# Substitutions in a minibinder against a bacterial addiction module antidote protein

The target is a bacterial addiction module antidote protein.

Target sequence: MKTRRAYQPDLIESLRDSGEAEEYLNAALEENDPELFLLALRNVAEAQGGIAQLAEKAKLNRESLYRMLSDRGNPEFRSLDALLHALGFRLAVTVNR

Starting binder sequence: DQERILIKVAQRKYRKAGHPELAEKVKRFAEVFGEDAGEVLYRAMKSDKLADLLSQGSDEDYREWLNQ

Computed backbone of the complex, before any changes:
């Protein structure tokens, strides 16, 4: 508990690197837990300029983006696609082996 | 919670490096260590001490390693 809070700024700082963010997001996706992926997106968004800046880049309403990325969020595919492009990523599929 | 993500990042690091046996060690470490395993793995990865951490033999040894 205490140690998790202590390392959060260090984690956010590391996610400013696009390669680190890519690996973090893909690790979250591999867990097959949509809420966990949304958590990962919030952390990456914070690292890369914040939710407000991301909303502007993705041409999304800021309040809608906060809701979309919340624990109970369920972003539409087109919104998720726009968010990832604004962060400098794109969706890809790989074979599950 | 994000602990699961950090554990997975460590596992994927070894899988991509061609060391599935070490990825399995990461999984077993997380199961034995329990709470805060993700943070421990994260700090070990950032300091290039992940192999040293995984070489420890017990939970007590892991926690002593953390205090160094």
């Amino acid at each position: 508990m205490k140690t998790r809070r202590a390392y959060q700024p260090d984690l956010i700082e590391s996610l400013r690197d696009s390669g680190e963010a890519e690996e973090y997001l893909n690790a979250a996706l591999e867990e097959n837990d949509p809420e966990l992926f949304l958590l990962a997106l919030r952390n990456v968004a914070e690292a890369q300029g914040g939710i407000a800046q991301l909303a502007e880049k993705a041409k999304l309403n800021r309040e809608s983006l906060y809701r979309m990325l919340s624990d109970r969020g369920n972003p539409e595919f087109r919104s998720l696609d726009a968010l990832l492009h604004a962060l400098g990523f794109r969706l890809a599929v790989t074979v599950n082996r | 919670d994000q602990e699961r993500i950090l554990i997975k990042v460590a596992q994927r690091k070894y899988r991509k490096a061609g060391h599935p046996e070490l990825a399995e060690k990461v999984k077993r470490f997380a199961e034995v260590f329990g709470e805060d395993a993700g943070e421990v793995l994260y700090r070990a990865m950032k300091s290039d001490k992940l192999a040293d951490l995984l070489s420890q033999g017990s939970d007590e040894d892991y926690r002593e390693w953390l205090n160094q």

Every structure and outcome here reflects a model's prediction of the interface, and none comes from an experiment.

## Helix 1 and its neighbors

Trial 1 gives the binder glutamine in place of Arg4, glutamate in place of Lys8, asparagine in place of Arg15 and glutamine in place of Asp36. The three basic residues, on helix 1, pair with target Glu30, Glu31 and Asp33, while loop residue Asp36 has no lasting contact. The predicted loss against the starting design is large. The variant cannot be placed reliably, plausibly because it no longer complements this acidic patch.

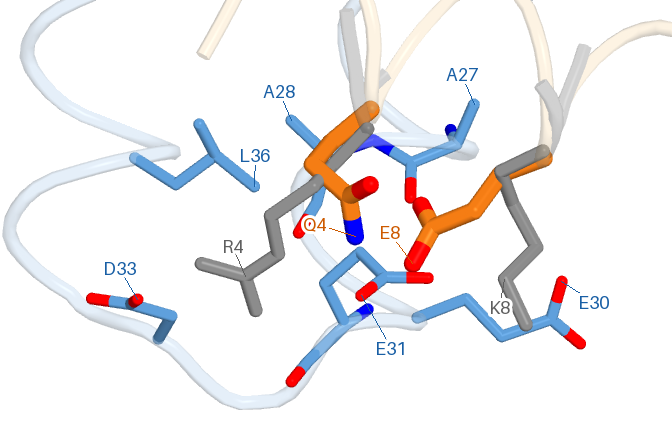
Glutamate in place of Lys8 and glutamine in place of Arg4, overlaid on the earlier pose, with old side chains gray, new ones orange, and target residues including Glu30, Glu31 and Asp33 blue. These views use one predicted model apiece and draw its polar contacts as dashes; the text counts only contacts that most of the models share.

Trial 2 puts leucine in place of Glu3 and arginine in place of Lys16 on helix 1, and alanine in place of both Gly38 and Glu39 on helix 3. Glu3 and Glu39 touch target Tyr7, Lys16 pairs with target Glu23, and Gly38 has no regular partner. The prediction is essentially unchanged, so the start remains the working design. Arg16 keeps the salt bridge and both alanines meet Tyr7, perhaps offsetting the lost Glu3 hydrogen bond.

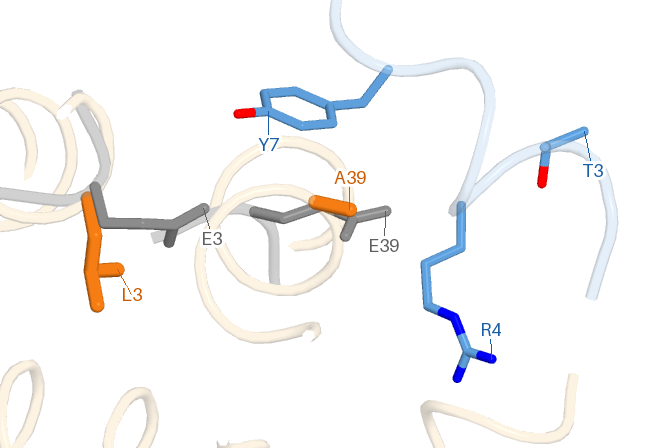
Alanine in place of Glu39 and leucine in place of Glu3, with target Thr3, Arg4 and Tyr7.

Trial 3 tests alanine in place of Val9, which rests against target Ala27 from helix 1. The variant is a poorer predicted binder. Alanine scarcely reaches Ala27, suggesting that this position needs more bulk, and binder Lys46 also loses its salt bridge to target Glu20.

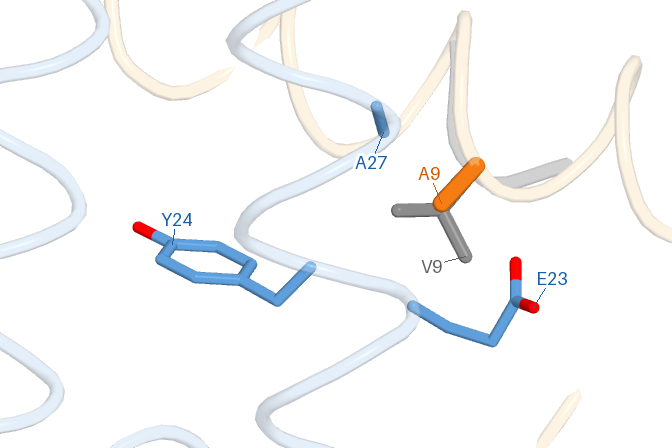
Alanine in place of Val9, with target Glu23, Tyr24 and Ala27.

Trial 4 combines aspartate in place of Glu3, leucine in place of Lys8, proline in place of Glu39 and tyrosine in place of Lys46 on helix 3. The glutamates touch target Tyr7, and the lysines pair with target Glu31 and Glu20. The modelled interface deteriorates sharply. All four new residues make contact, but Leu8 cannot form a salt bridge and proline may strain helix 3.

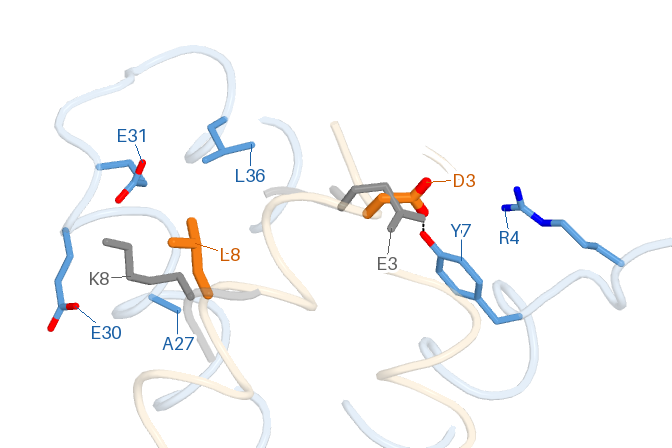
Leucine in place of Lys8 and aspartate in place of Glu3, with target Tyr7, Glu30 and Glu31.

Trial 5 places asparagine in place of Asp36, the loop residue without a stable partner. The calculation shows no real preference. Asn36 is equally unengaged, and the loss of binder Arg15's salt bridge to target Glu30 appears tolerable.

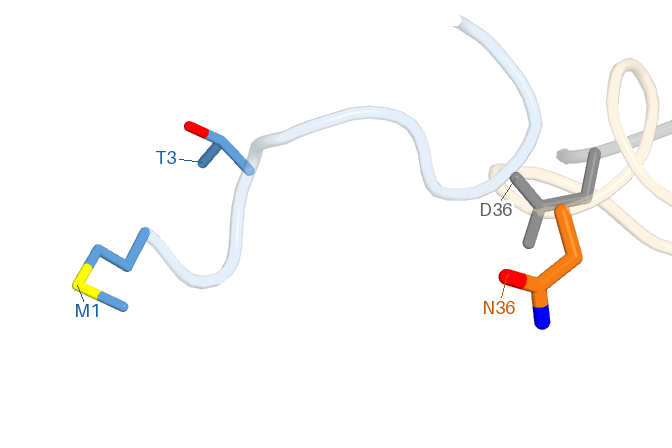
Asparagine in place of Asp36, with target Met1 and Thr3.

## The target's acidic and nonpolar patches

Trial 6 isolates glutamate in place of Lys8, which lies along target Ala27 and Glu30 and pairs with Glu31. By the model, this variant is less likely to bind. Glu8 retains some packing but brings its negative charge near both target glutamates, probably turning attraction into repulsion.

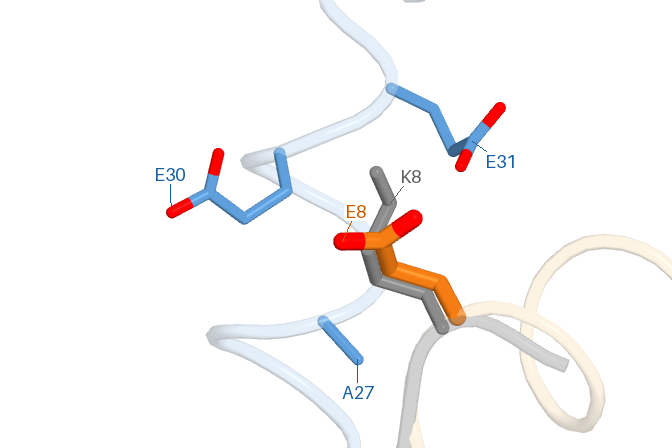
Glutamate in place of Lys8, with target Ala27, Glu30 and Glu31.

Trial 7 alters helix 1 with leucine in place of both Glu3 and Val9, serine in place of Arg4 and histidine in place of Arg12. Glu3 and Val9 touch target Tyr7 and Ala27, respectively; Arg4 pairs with target Glu31 and Asp33, and Arg12 with target Glu23 and Glu30. The combination is disfavored by the calculation. Leu9 additionally reaches Glu23 and His12 hydrogen-bonds to Glu30, but losing the arginine salt bridges likely matters more.

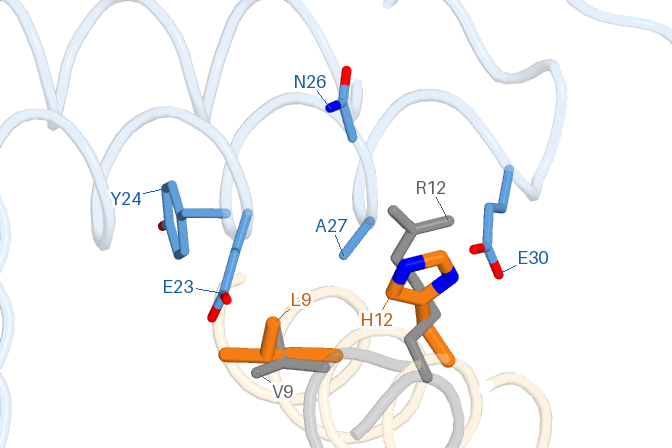
Histidine in place of Arg12 and leucine in place of Val9, with target Glu23, Ala27 and Glu30.

Trial 8 introduces glutamine in place of Asp1, asparagine in place of Arg4, alanine in place of Ile5 and tryptophan in place of Glu39. Ile5, on helix 1, nestles among target Tyr24, Ala28, Leu36 and Ala40. Terminal Asp1 grazes target leucines, Arg4 engages the acidic patch, and Glu39 meets target Tyr7. The variant is a much poorer predicted binder. No dependable arrangement emerges, possibly because nonpolar packing and charge pairing are removed together.

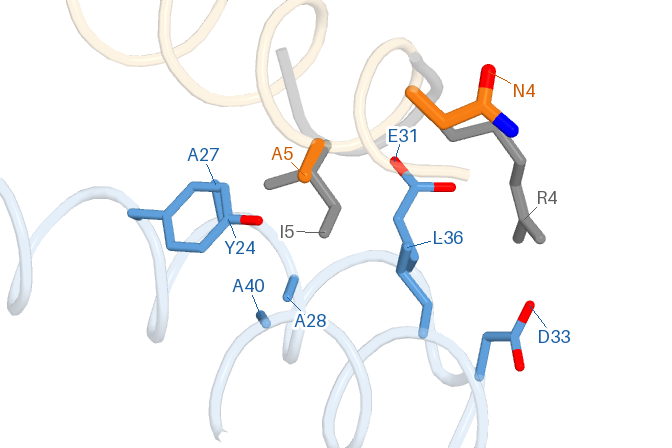
Alanine in place of Ile5 and asparagine in place of Arg4, with target Tyr24, Glu31, Asp33 and Leu36.

Trial 9 uses methionine in place of both Ile5 and Glu39, isoleucine in place of Leu6 and glutamate in place of Lys46. Ile5 occupies the nonpolar patch, its neighbor Leu6 touches target Tyr7 and Tyr24, Glu39 meets Tyr7, and Lys46 pairs with target Glu20. A predicted loss follows. The methionines preserve the old contacts, whereas Ile6 trades Tyr24 for target Leu11 and Glu46 approaches target Asp10, where repulsion may contribute.

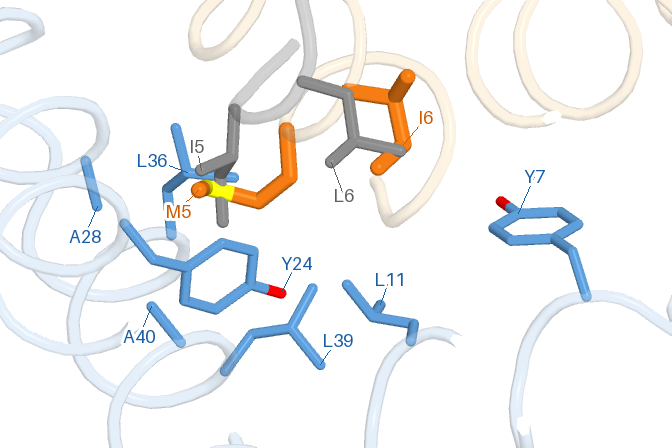
Methionine in place of Ile5 and isoleucine in place of Leu6, with target Tyr7, Leu11, Tyr24 and Leu36.

Trial 10 tests only isoleucine in place of Arg12, which lies across target Asn26 and Ala27 and bridges Glu23 and Glu30. The calculation strongly disfavors it. Isoleucine still touches Ala27 and Glu30, and binder Lys13 takes up Glu23, but this apparently cannot replace arginine's reach and charge.

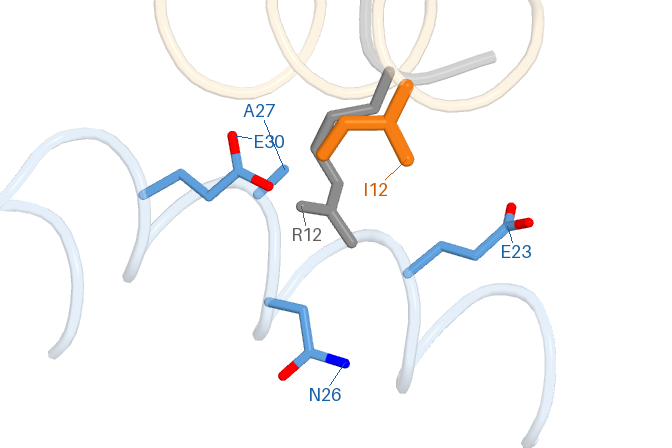
Isoleucine in place of Arg12, with target Glu23, Asn26, Ala27 and Glu30.

Trial 11 has glutamate in place of Asp1, methionine in place of both Lys8 and Glu39, and asparagine in place of Arg15. Asp1 skims target Leu36 and Leu39, Glu39 touches target Tyr7, and Lys8 and Arg15 pair with target Glu31 and Glu30. The modelled interface deteriorates. Glu1 and Met39 keep the old contacts and Met8 retains some packing, leaving the missing salt bridges as the likeliest cause.

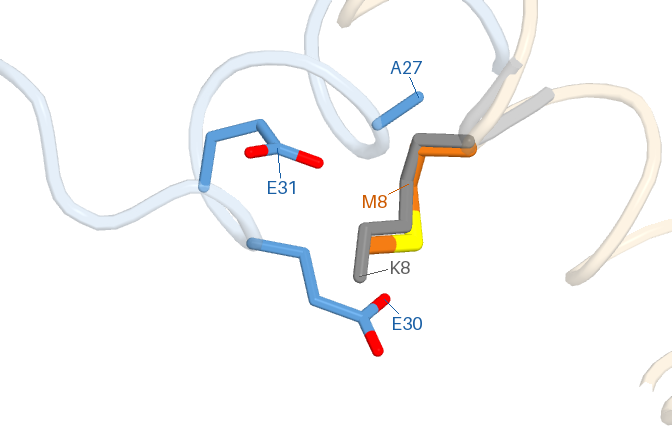
Methionine in place of Lys8, with target Ala27, Glu30 and Glu31.

## Helices 1 and 3 and the target's amino-terminal region

Trial 12, still from the starting design, puts phenylalanine in place of Tyr42. This helix 3 residue touches target Leu11 and hydrogen-bonds to target Ser14 and the Asp10 backbone. The result is a predicted gain, and the variant becomes the working design. Phe42 lies against target Tyr7, Asp10, Leu11 and Ser14, suggesting that ring packing matters more here than the hydroxyl.

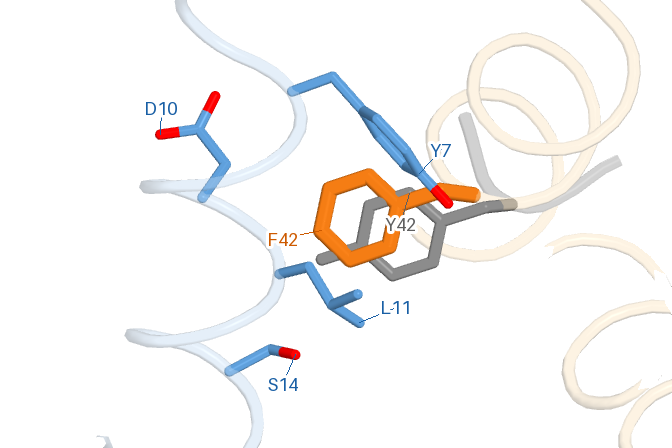
Phenylalanine in place of Tyr42, with target Tyr7, Asp10, Leu11 and Ser14.

Trial 13 adds arginine in place of both Lys8 and Lys46, leucine in place of Val9 and isoleucine in place of Gln11. Lys8 pairs with target Glu31, Val9 meets target Ala27, Lys46 now only brushes target Ser14, and Gln11 on helix 1 has no persistent contact. The modelled interface improves, and all four substitutions join the working design. Arg8 pairs with both target Glu30 and Glu31, Leu9 spans target Glu23 and Ala27, Arg46 settles against Ser14, and Ile11 stays unengaged. Broader charge pairing and packing may both help, but no substitution is isolated, and Leu9 also appears in the disfavored trial 7.

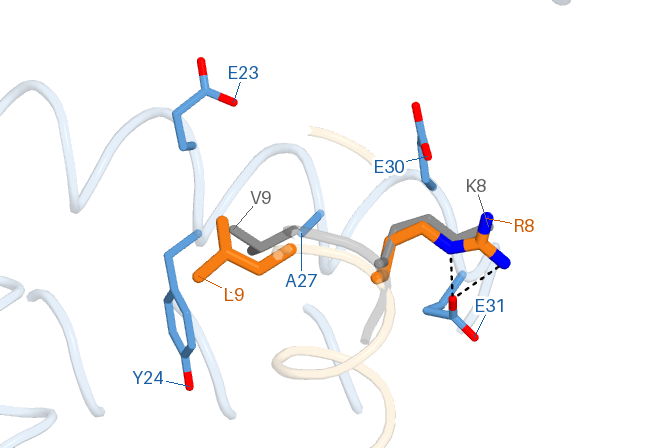
Arginine in place of Lys8 and leucine in place of Val9, with target Glu23, Ala27, Glu30 and Glu31.

Trial 14 tries valine in place of Phe33, a helix 2 residue with no sustained target contact. Predicted binding stays about level, and the working design keeps phenylalanine. Valine is likewise away from the interface, which probably explains the indifference.

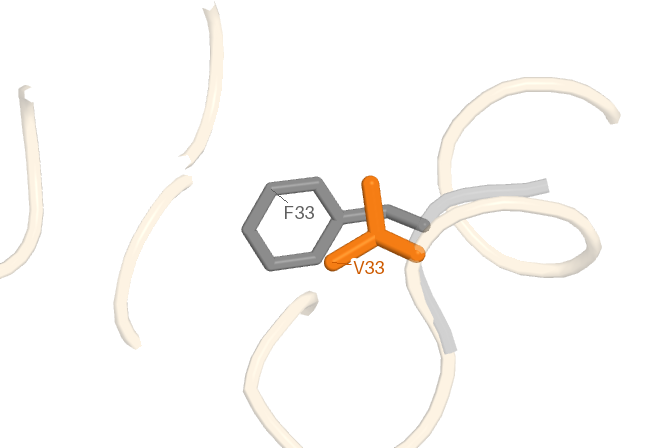
Valine in place of Phe33, with no target residue near enough to draw.

Trial 15 brings lysine in place of Gln2, threonine in place of Ile5 and valine in place of both Arg8 and Glu39. Gln2, on helix 1, hydrogen-bonds to target Tyr7, Gln8, Tyr24 and Asn43. Ile5 and Arg8 cover the nonpolar and acidic patches, and Glu39 now pairs with target Lys2 and Arg4. The model finds this variant far less likely to bind. It gives no trustworthy placement, so the damage cannot be traced to particular contacts.

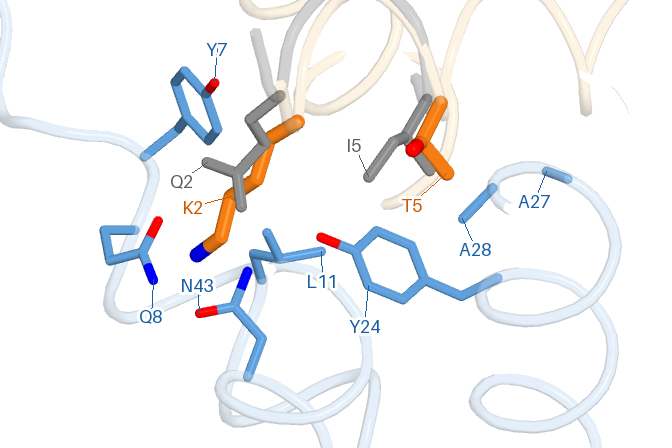
Lysine in place of Gln2 and threonine in place of Ile5, overlaid on the earlier pose, with target Tyr7, Gln8, Tyr24 and Asn43.

Trial 16 sets glutamate in place of both Gln2 and Leu9, asparagine in place of Asp36 and lysine in place of Glu39. Gln2 holds its hydrogen-bond network, Leu9 touches target Glu23 and Ala27, and both Asp36 and Glu39 pair with target Lys2 and Arg4 in the working design. A large predicted loss results. Glu2 bonds only to target Tyr7, Glu9 sits near the like-charged target Glu20, and the salt bridges to Lys2 and Arg4 vanish. Any of these could contribute.

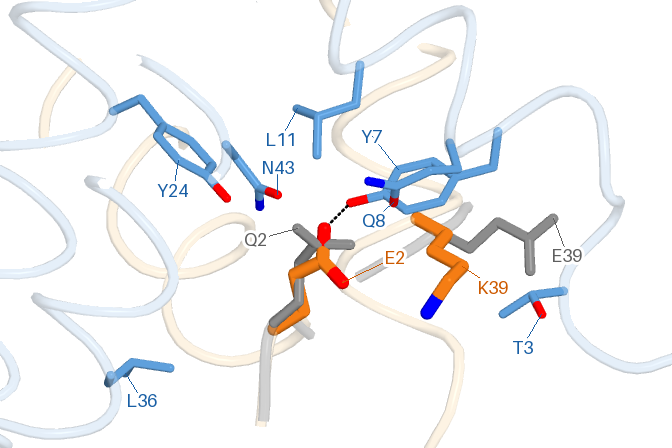
Glutamate in place of Gln2 and lysine in place of Glu39, with target Tyr7, Gln8, Tyr24 and Asn43.

## The whole interface

The best predicted binder is the design from trial 13, which carries Arg8, Leu9, Ile11, Phe42 and Arg46 and has a confidently modelled interface.

Final sequence: DQERILIRLAIRKYRKAGHPELAEKVKRFAEVFGEDAGEVLFRAMRSDKLADLLSQGSDEDYREWLNQ

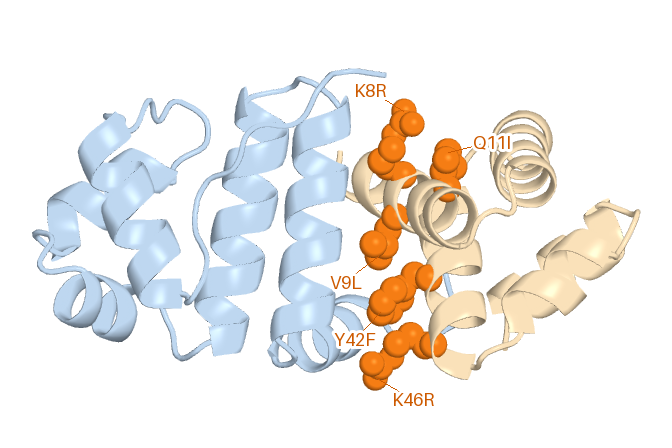
The final complex, with the target pale blue, the binder pale orange and side chains that differ from the start as orange spheres.

The predictions favor a positively charged helix 1 facing target Glu23, Glu30, Glu31 and Asp33. Single substitutions support arginine at binder position 12 and a basic residue at position 8. Evidence for binder Arg4 comes only from combined changes, and the Arg15 salt bridge seems dispensable.

For packing, they favor valine or leucine at binder position 9 and phenylalanine over tyrosine at 42. Combined trials also suggest keeping a bulky nonpolar residue at 5, a hydrogen-bonding glutamine at 2 and, in the final design, acidic residues at 36 and 39, although the starting design tolerates losing either charge.

The calculations argue against shrinking position 9, stripping basic residues from positions 8 and 12, and placing acidic side chains beside the target's own carboxylates.